# Side-chain changes in an antibody Fv against a bacterial nuclear transport factor 2 family protein

The binder covers a patch of helices and loops on a bacterial nuclear transport factor 2 family protein, where acidic side chains lie among alanines and accessible backbone groups. Nothing here has been assayed: all structures and effects on binding are model predictions.

Target sequence: MKKGYWFAALCLSANIVWASPAAVGKQVERLTEAMVQADAATLKSVTHSQLDYGHSSGRVETQQEFIEGLTSGASDFVKIDLQEQKITVSDDVAVVRHNLIAETNDSGKPGNVKIGVLLVWQQVDGEWKLLARQAYKI

Starting Fv: VH: QVQLQESGPGLVAPSQSLSITCTVSGFSLTKNYVNWVRQPPGKGLEWLGMIRSGGTEYYNSALKSRLSISKDNSKSQVFLKMNSLHTDDTARYYCARNHKQAMKYWGQGTTLTVSS VL: DIVLTQSPASLSASVGETVTITCRASGNVFAVLAWYQQKQGKSPQLLVYSASRLADGVPSRFSGSGSGTQYSLKINSLQPEDFGSYYCQHGFDPQRTFGGGTKLEIK

Computed backbone of the complex, before any changes:
Amino acid sequence: MKKGYWFAALCLSANIVWASPAAVGKQVERLTEAMVQADAATLKSVTHSQLDYGHSSGRVETQQEFIEGLTSGASDFVKIDLQEQKITVSDDVAVVRHNLIAETNDSGKPGNVKIGVLLVWQQVDGEWKLLARQAYKI
Amino acid sequence: QVQLQESGPGLVAPSQSLSITCTVSGFSLTKNYVNWVRQPPGKGLEWLGMIRSGGTEYYNSALKSRLSISKDNSKSQVFLKMNSLHTDDTARYYCARNHKQAMKYWGQGTTLTVSS
Amino acid sequence: DIVLTQSPASLSASVGETVTITCRASGNVFAVLAWYQQKQGKSPQLLVYSASRLADGVPSRFSGSGSGTQYSLKINSLQPEDFGSYYCQHGFDPQRTFGGGTKLEIK
């Protein structure tokens, strides 16, 4: 079977792993907009089913709890600004750090937050999905 | 203030195409979603589709083959096109801007009558 | 697609009564559910979003509740201006759907 079908296998997307910081950066932007919009379908799509989502308080949420926190309005981002973003990619894992500055309206109470964030992304079937997130005070 | 206004042809013959324009003000199409909804006379609301801030389009599954939504961010306009019109497409057509995943700001609507 | 079954289809009530309208989803919508009021000849007006959050300017006699697949809109102390049609709408899936509507008539 050699008639040049060394590509035929379709390999497809999976064989051209452009594990580039730009691809991860796009998924960070998708996540961030979906958090502001409380876009449950996009939040489910850009996060891993085994998501570990940590708040600066030490509280940890599953994927479902994270999404429901946003869609119920218990967590409510009016606006998010990400600063000083650094992306490191190693094979199918990416580590992202940035500072998150946001206007909030959690449970109808206006507020502001400035936190540091660590994100761990894993490439699953050719798409980067958020596997873990931890916020911390700065 | 946030405003949306629909404009369309009013009367169209069966089998022809519809084009409706939603002109918006008070917000940016690069940061908001716009939905299209119709309501036949005496009937309920039917979602037709939406265009997200980045330009991704979603459509009502039953109507997808006949619908097209596009926008011009610089002109603050969203366009709805529907092909192969039937008399059952007679309705009031609305555009509406999101708040979270609800539709908070609505245009006044424009009536389309499909009749020979 | 997620289907919303709204009930009742029509309802008659007197001023001062309390009414409840229900919306059942064919799948979990994760509290991404809105309620609208529509007066005849007017555009829909948002009452409730995120299942239980009142839109600005909506009287506190309106309240929304529910989770998963079961949601409701409650109107306490019904006023003459509350008659009209009411619709639920989910926004969880990229596709949206509306419930079939409830026509509220004042006795």

Binder residues carry H: (heavy chain) or L: (light chain) and are numbered sequentially along each chain; target residues have no prefix. Initially, the heavy chain surrounds Gln37 and Asp39, the light chain covers Ala40, Ala41 and Thr71, and both reach Asp76. Each candidate is built on and compared with the baseline, the best design so far.

(1) The H:Gln101His + L:Ser50Gln + L:Phe92Leu variant should bind far less tightly than the baseline. The original glutamine and serine hydrogen-bond to the backbones of Gln37 and Thr71, respectively, and the phenylalanine rests against Ala40. The variant cannot be placed reliably, leaving the cause unresolved.

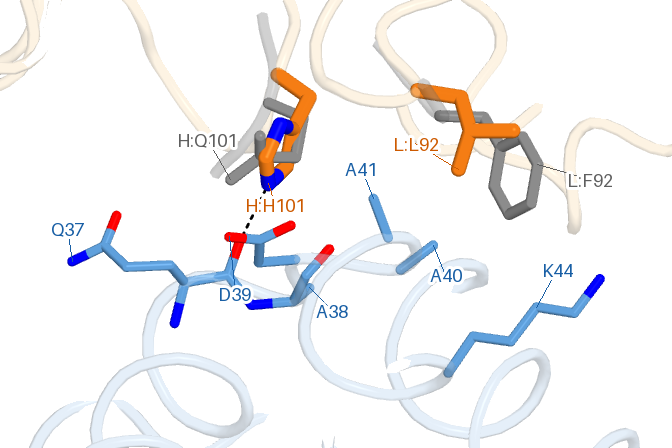
H:Gln101His + L:Phe92Leu near Gln37 and Ala40, with old side chains gray, new ones orange and target residues blue. These views use one predicted model apiece and draw its polar contacts as dashes; some don't hold up in repeat predictions, and the text doesn't count them.

(2) Relative to the baseline, H:Tyr33Trp + H:Arg52Trp makes the Fv a poorer predicted binder. Asp39 loses the tyrosine's hydrogen bond and the arginine's salt bridge. H:Trp52 lies against Gln37 and Asp39, while H:Trp33 only grazes Gln37. Aromatic bulk seems a poor substitute for polar partners around a carboxylate.

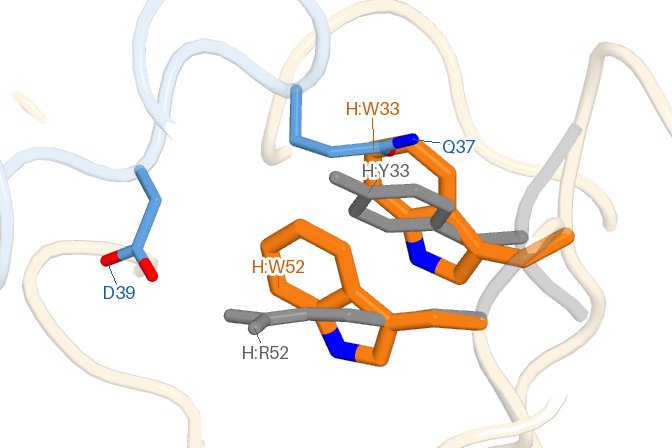
H:Tyr33Trp + H:Arg52Trp beside Gln37 and Asp39, with the old binder superimposed on the new pose.

(3) H:Tyr33Lys + L:Asp93Tyr is expected to weaken binding greatly. Lysine could in principle pair with Asp39, but lacks the ring that covers Gln37; L:Asp93 has only marginal contact to lose. No dependable pose emerges to show what either replacement does.

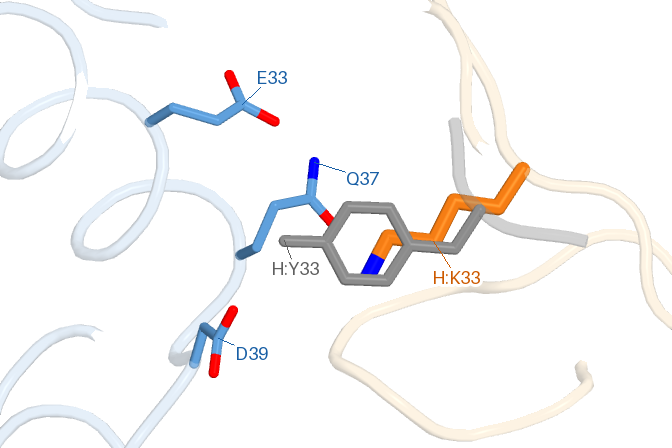
H:Tyr33Lys with Glu33, Gln37 and Asp39.

(4) The H:Tyr58Arg + L:Val32Leu variant should bind more tightly, and becomes the baseline. In CDR-L1, leucine meets Thr71 as valine does, and its longer side chain may fit better. Neither residue at H:58 holds a steady contact, though arginine might suit the acidic surface. The contacts do not establish which change helps.

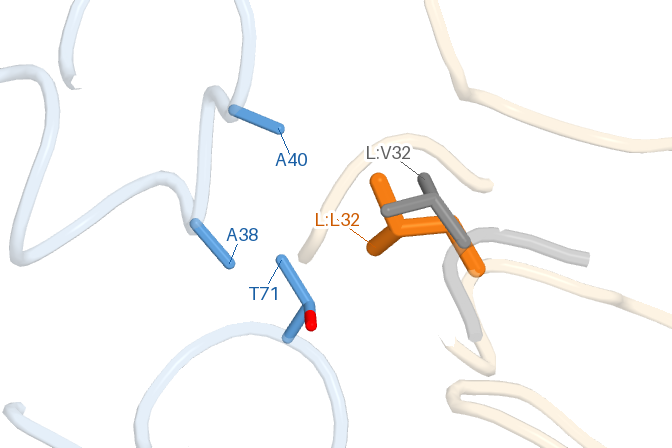
L:Val32Leu with Ala38, Ala40 and Thr71.

(5) H:Gly54Asp + L:Phe30Leu makes the Fv a better predicted binder, and both changes are carried forward. The aspartate gives CDR-H2 a salt bridge to Arg30, where glycine has no stable contact. L:Leu30 preserves the contact with Glu68 and the backbone hydrogen bond to Thr71. The new charge pair is a plausible cause, but is not tested alone.

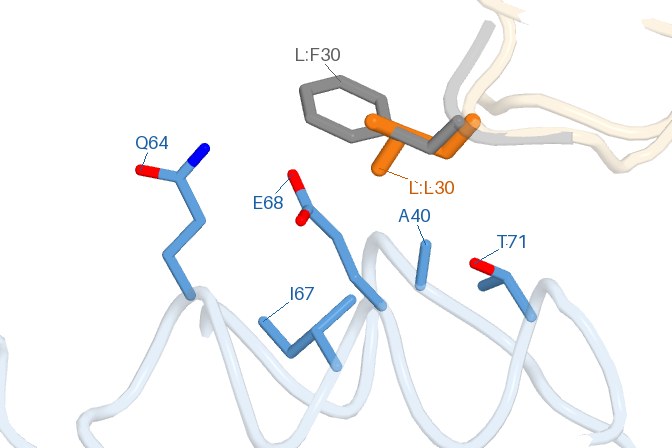
L:Phe30Leu with Ile67, Glu68 and Thr71.

(6) H:Arg52Glu + H:Asp54Asn is expected to leave binding about as it is, and the baseline stands. Both positions lose their salt bridges, and H:Glu52 puts negative charge beside Asp39. However, H:Arg58 now pairs with Asp39 and H:Ser53 hydrogen-bonds to Glu33, which may compensate.

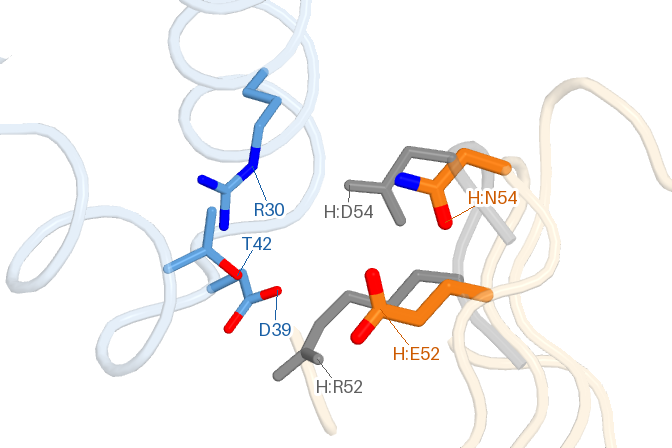
H:Arg52Glu + H:Asp54Asn with Arg30, Asp39 and Thr42.

(7) The H:Lys31Pro + L:Arg53Ser + L:Asp93Trp variant should bind much less tightly. The salt bridges from H:Lys31 to Glu33 and from L:Arg53 to Asp76 disappear, while tryptophan merely retains contact with Ala41. Removing two positive partners from an acidic surface probably accounts for the decline.

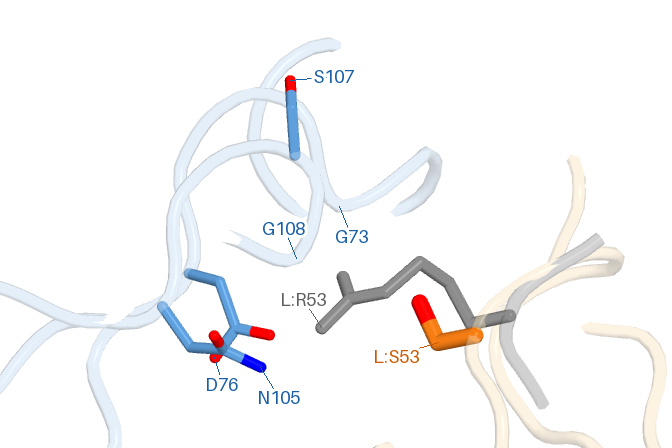
L:Arg53Ser with Gly73, Asp76 and Ser107.

(8) H:Lys100Thr + L:Leu32Glu + L:Tyr49Arg yields a far poorer predicted binder, with no trustworthy pose. In the baseline, H:Lys100 reaches from CDR-H3 to Asp76 and the backbones of Val36 and Phe77, a task for which threonine seems too short. Glutamate also replaces a nonpolar contact with Thr71, and the framework change at L:49, which has no steady contact, cannot be judged separately.

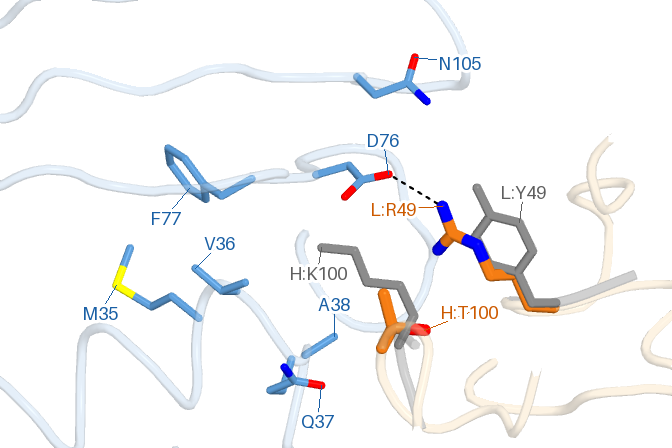
H:Lys100Thr + L:Tyr49Arg with Val36, Asp76 and Phe77.

(9) L:Ala31Leu + L:Leu32Arg + L:Asp93Ser is expected to weaken binding sharply. Arginine adds a hydrogen bond to Thr71, L:Leu31 only brushes Ser72, and serine stays against Ala41. Elsewhere, L:Leu30 leaves Glu68 and H:Gln101 switches its hydrogen bond from the Gln37 backbone to that of Ala38, suggesting that added bulk disturbs the fit.

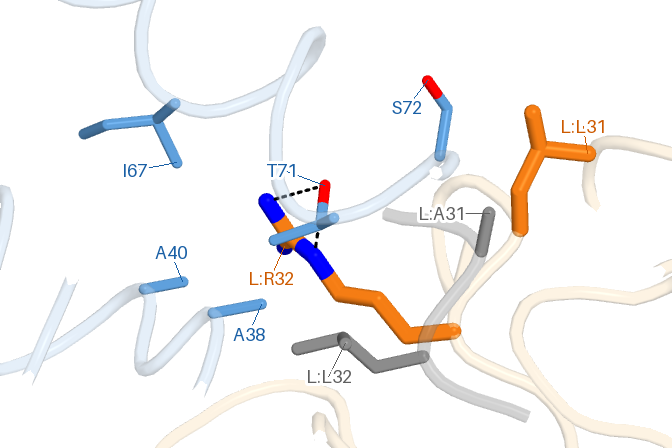
L:Ala31Leu + L:Leu32Arg with Ala40, Thr71 and Ser72.

(10) The H:Tyr33Arg + L:Leu30Ile + L:Leu32Tyr variant should bind far less tightly. H:Arg33 pairs with Glu33 and Asp39, and L:Tyr32 trades Thr71 for hydrogen bonds to the Ala38 and Ala40 backbones. Yet L:Ile30 disengages, H:Arg52 loses its bridge to Asp39, and H:Asn98 its bond to Gln37. The new interactions apparently come at the expense of established ones.

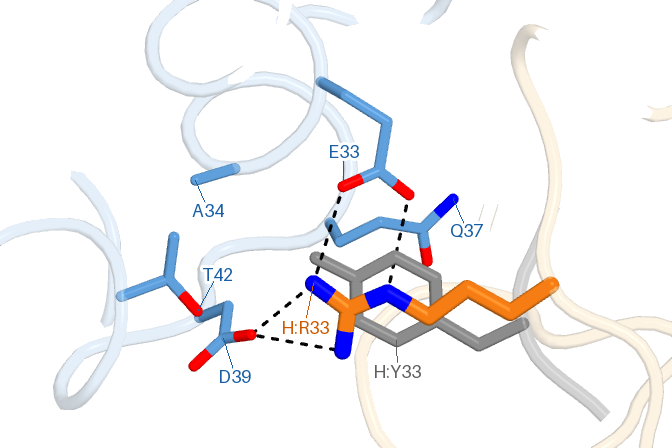
H:Tyr33Arg with Glu33, Gln37 and Asp39.

(11) Relative to the baseline, H:Asp54Ser + H:Asn98Gln gives a much poorer predicted binder. Serine forfeits the Arg30 salt bridge, glutamine loses the hydrogen bond to Gln37, and light-chain contacts loosen. Since candidate 6 tolerates losing that bridge, the longer amide at H:98 is the likelier cause, though it is not isolated.

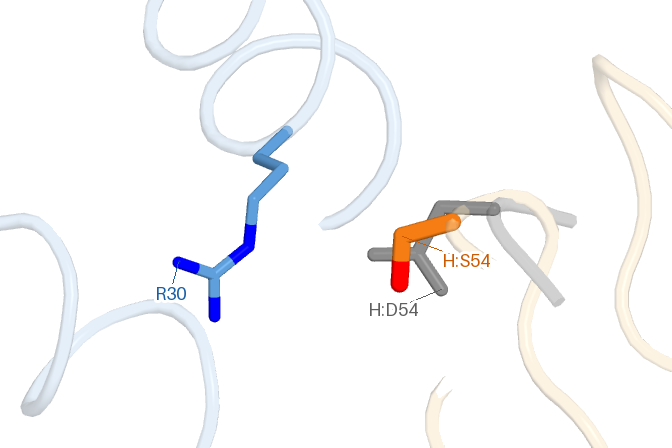
H:Asp54Ser beside Arg30.

(12) H:Tyr33Arg + L:Arg53Tyr is expected to reduce binding greatly. H:Arg33 again pairs with Glu33 and Asp39, while CDR-H2 loses its bonds to Thr42 and Arg30. L:Tyr53 settles against Gly73, Ser107 and Gly108 but cannot form the Asp76 salt bridge. These losses seem to outweigh the gains.

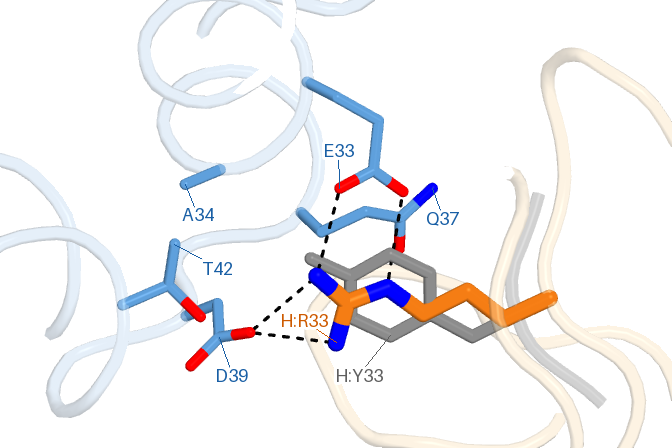
H:Tyr33Arg with Glu33, Asp39 and Thr42.

(13) The H:Asp54Lys + L:Leu30Tyr + L:Arg53Asn variant should bind much more weakly. Each replacement finds a new partner: lysine pairs with Glu29 instead of Arg30, tyrosine hydrogen-bonds to Lys44, and asparagine bonds to the Ser72 backbone instead of Asp76. Meanwhile H:Tyr33 releases Asp39 and H:Arg52 releases Thr42, so peripheral gains may be costing central contacts.

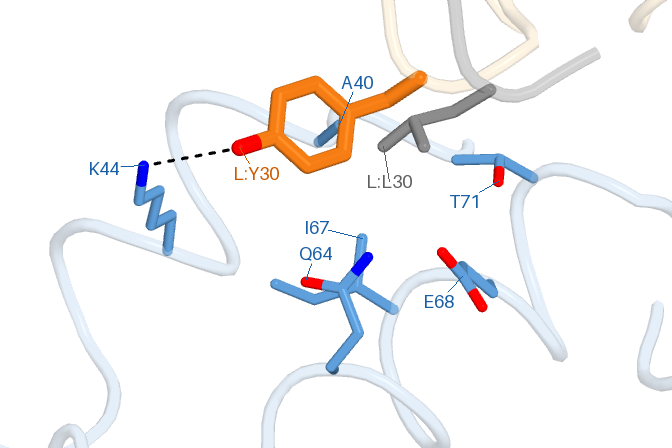
L:Leu30Tyr with Ala40, Lys44 and Thr71.

(14) H:Ser53Ile + L:Leu32Tyr makes the Fv a far poorer predicted binder. Both changes add bulk, one at the fringe of Glu33 and the other where leucine meets Thr71. Crowding is possible, but the modelled pose is too uncertain to show it.

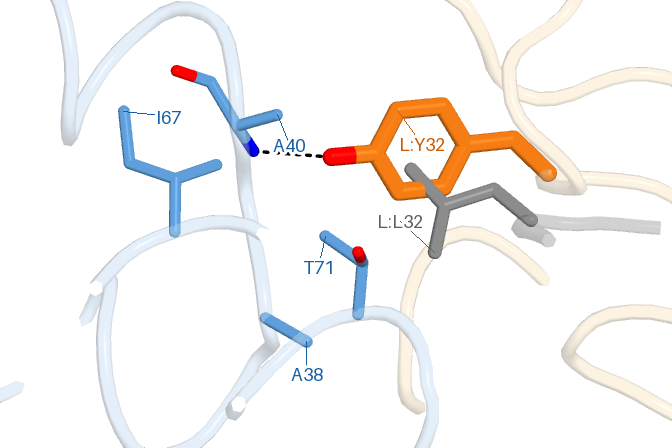
L:Leu32Tyr with Ala38, Ala40 and Thr71.

(15) H:Lys104Asp + L:Phe92Tyr + L:Gln95Ser is expected to improve binding, and all three changes enter the baseline. Tyrosine keeps the CDR-L3 ring against Ala40, while H:104 and L:95 make no lasting target contact before or after. The H:Lys100 backbone gains a hydrogen bond to Gln37, hinting at an indirect effect on loop shape; the contacts otherwise explain little.

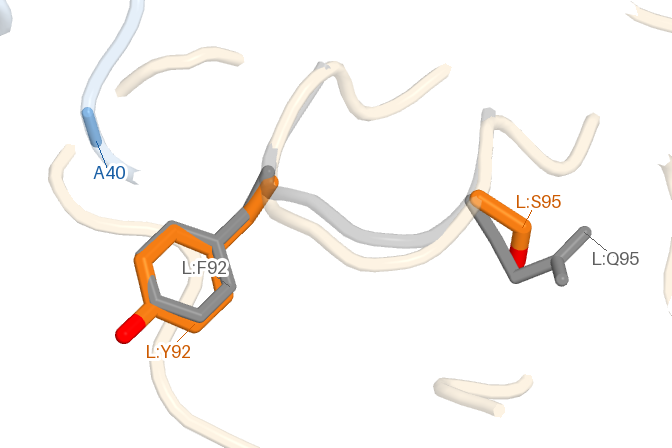
L:Phe92Tyr + L:Gln95Ser with Ala40.

(16) The H:Tyr33Gly + H:Ser53Asp variant should bind less tightly than the baseline. Glycine abandons the tyrosine's contacts with Gln37 and Asp39, and aspartate brings a like charge close to Glu33. The H:Asp54 salt bridge and H:Asn98 hydrogen bond also vanish. Lost packing and repulsion may both contribute.

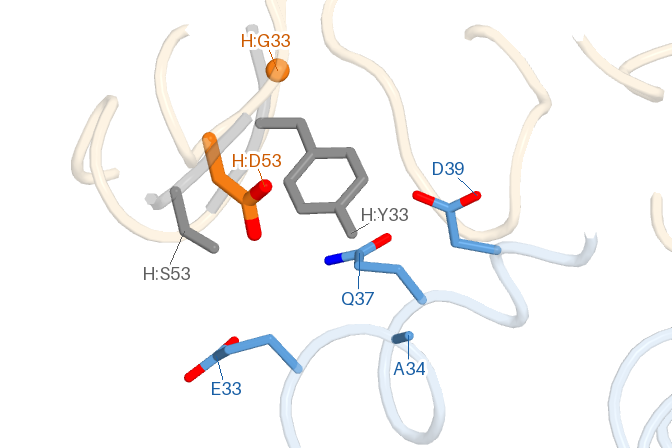
H:Tyr33Gly + H:Ser53Asp with Glu33, Gln37 and Asp39.

(17) H:Lys100Trp + H:Gln101Lys produces a much poorer predicted binder. The original pair hydrogen-bonds to the backbones of Val36, Gln37 and Phe77, and the lysine also engages Asp76. A lysine one position along apparently cannot make up for this, although no reliable placement is available to inspect.

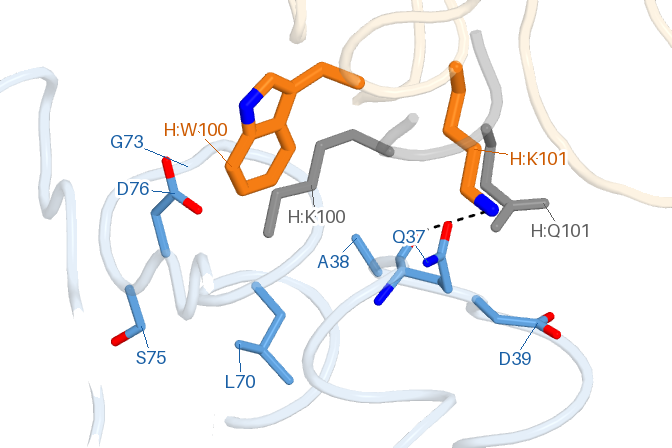
H:Lys100Trp + H:Gln101Lys with Gln37, Asp39 and Asp76.

The best design overall is candidate 15, which has a confidently modelled interface and is predicted to bind far better than the start. It carries H:Gly54Asp + H:Tyr58Arg + H:Lys104Asp + L:Phe30Leu + L:Val32Leu + L:Phe92Tyr + L:Gln95Ser.

Final Fv: VH: QVQLQESGPGLVAPSQSLSITCTVSGFSLTKNYVNWVRQPPGKGLEWLGMIRSDGTERYNSALKSRLSISKDNSKSQVFLKMNSLHTDDTARYYCARNHKQAMDYWGQGTTLTVSS VL: DIVLTQSPASLSASVGETVTITCRASGNVLALLAWYQQKQGKSPQLLVYSASRLADGVPSRFSGSGSGTQYSLKINSLQPEDFGSYYCQHGYDPSRTFGGGTKLEIK

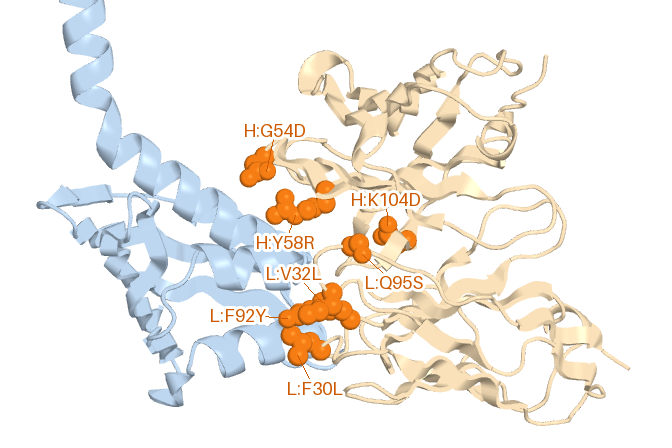
The final complex, with the target pale blue, the binder pale orange and side chains that differ from the start as orange spheres.

For this target, the predictions favor a polar heavy-chain center around Gln37 and Asp39: tyrosine at H:33, asparagine at H:98, lysine at H:100 and glutamine at H:101. Around it they favor complementary charges, with H:Lys31 facing Glu33, L:Arg53 facing Asp76, H:Asp54 facing Arg30, and an arginine for Asp39 at H:52 or possibly H:58. On the light chain, they favor leucines at L:30 and L:32 along Glu68 and Thr71, and an aromatic ring at L:92 over Ala40.

Because every change comes in combination, these preferences remain inferences. The predictions argue against replacing H:Tyr33 or the CDR-H3 contact residues, removing a positive partner of Asp76, placing charged or aromatic side chains at L:32, and gaining new polar bonds at the cost of central ones.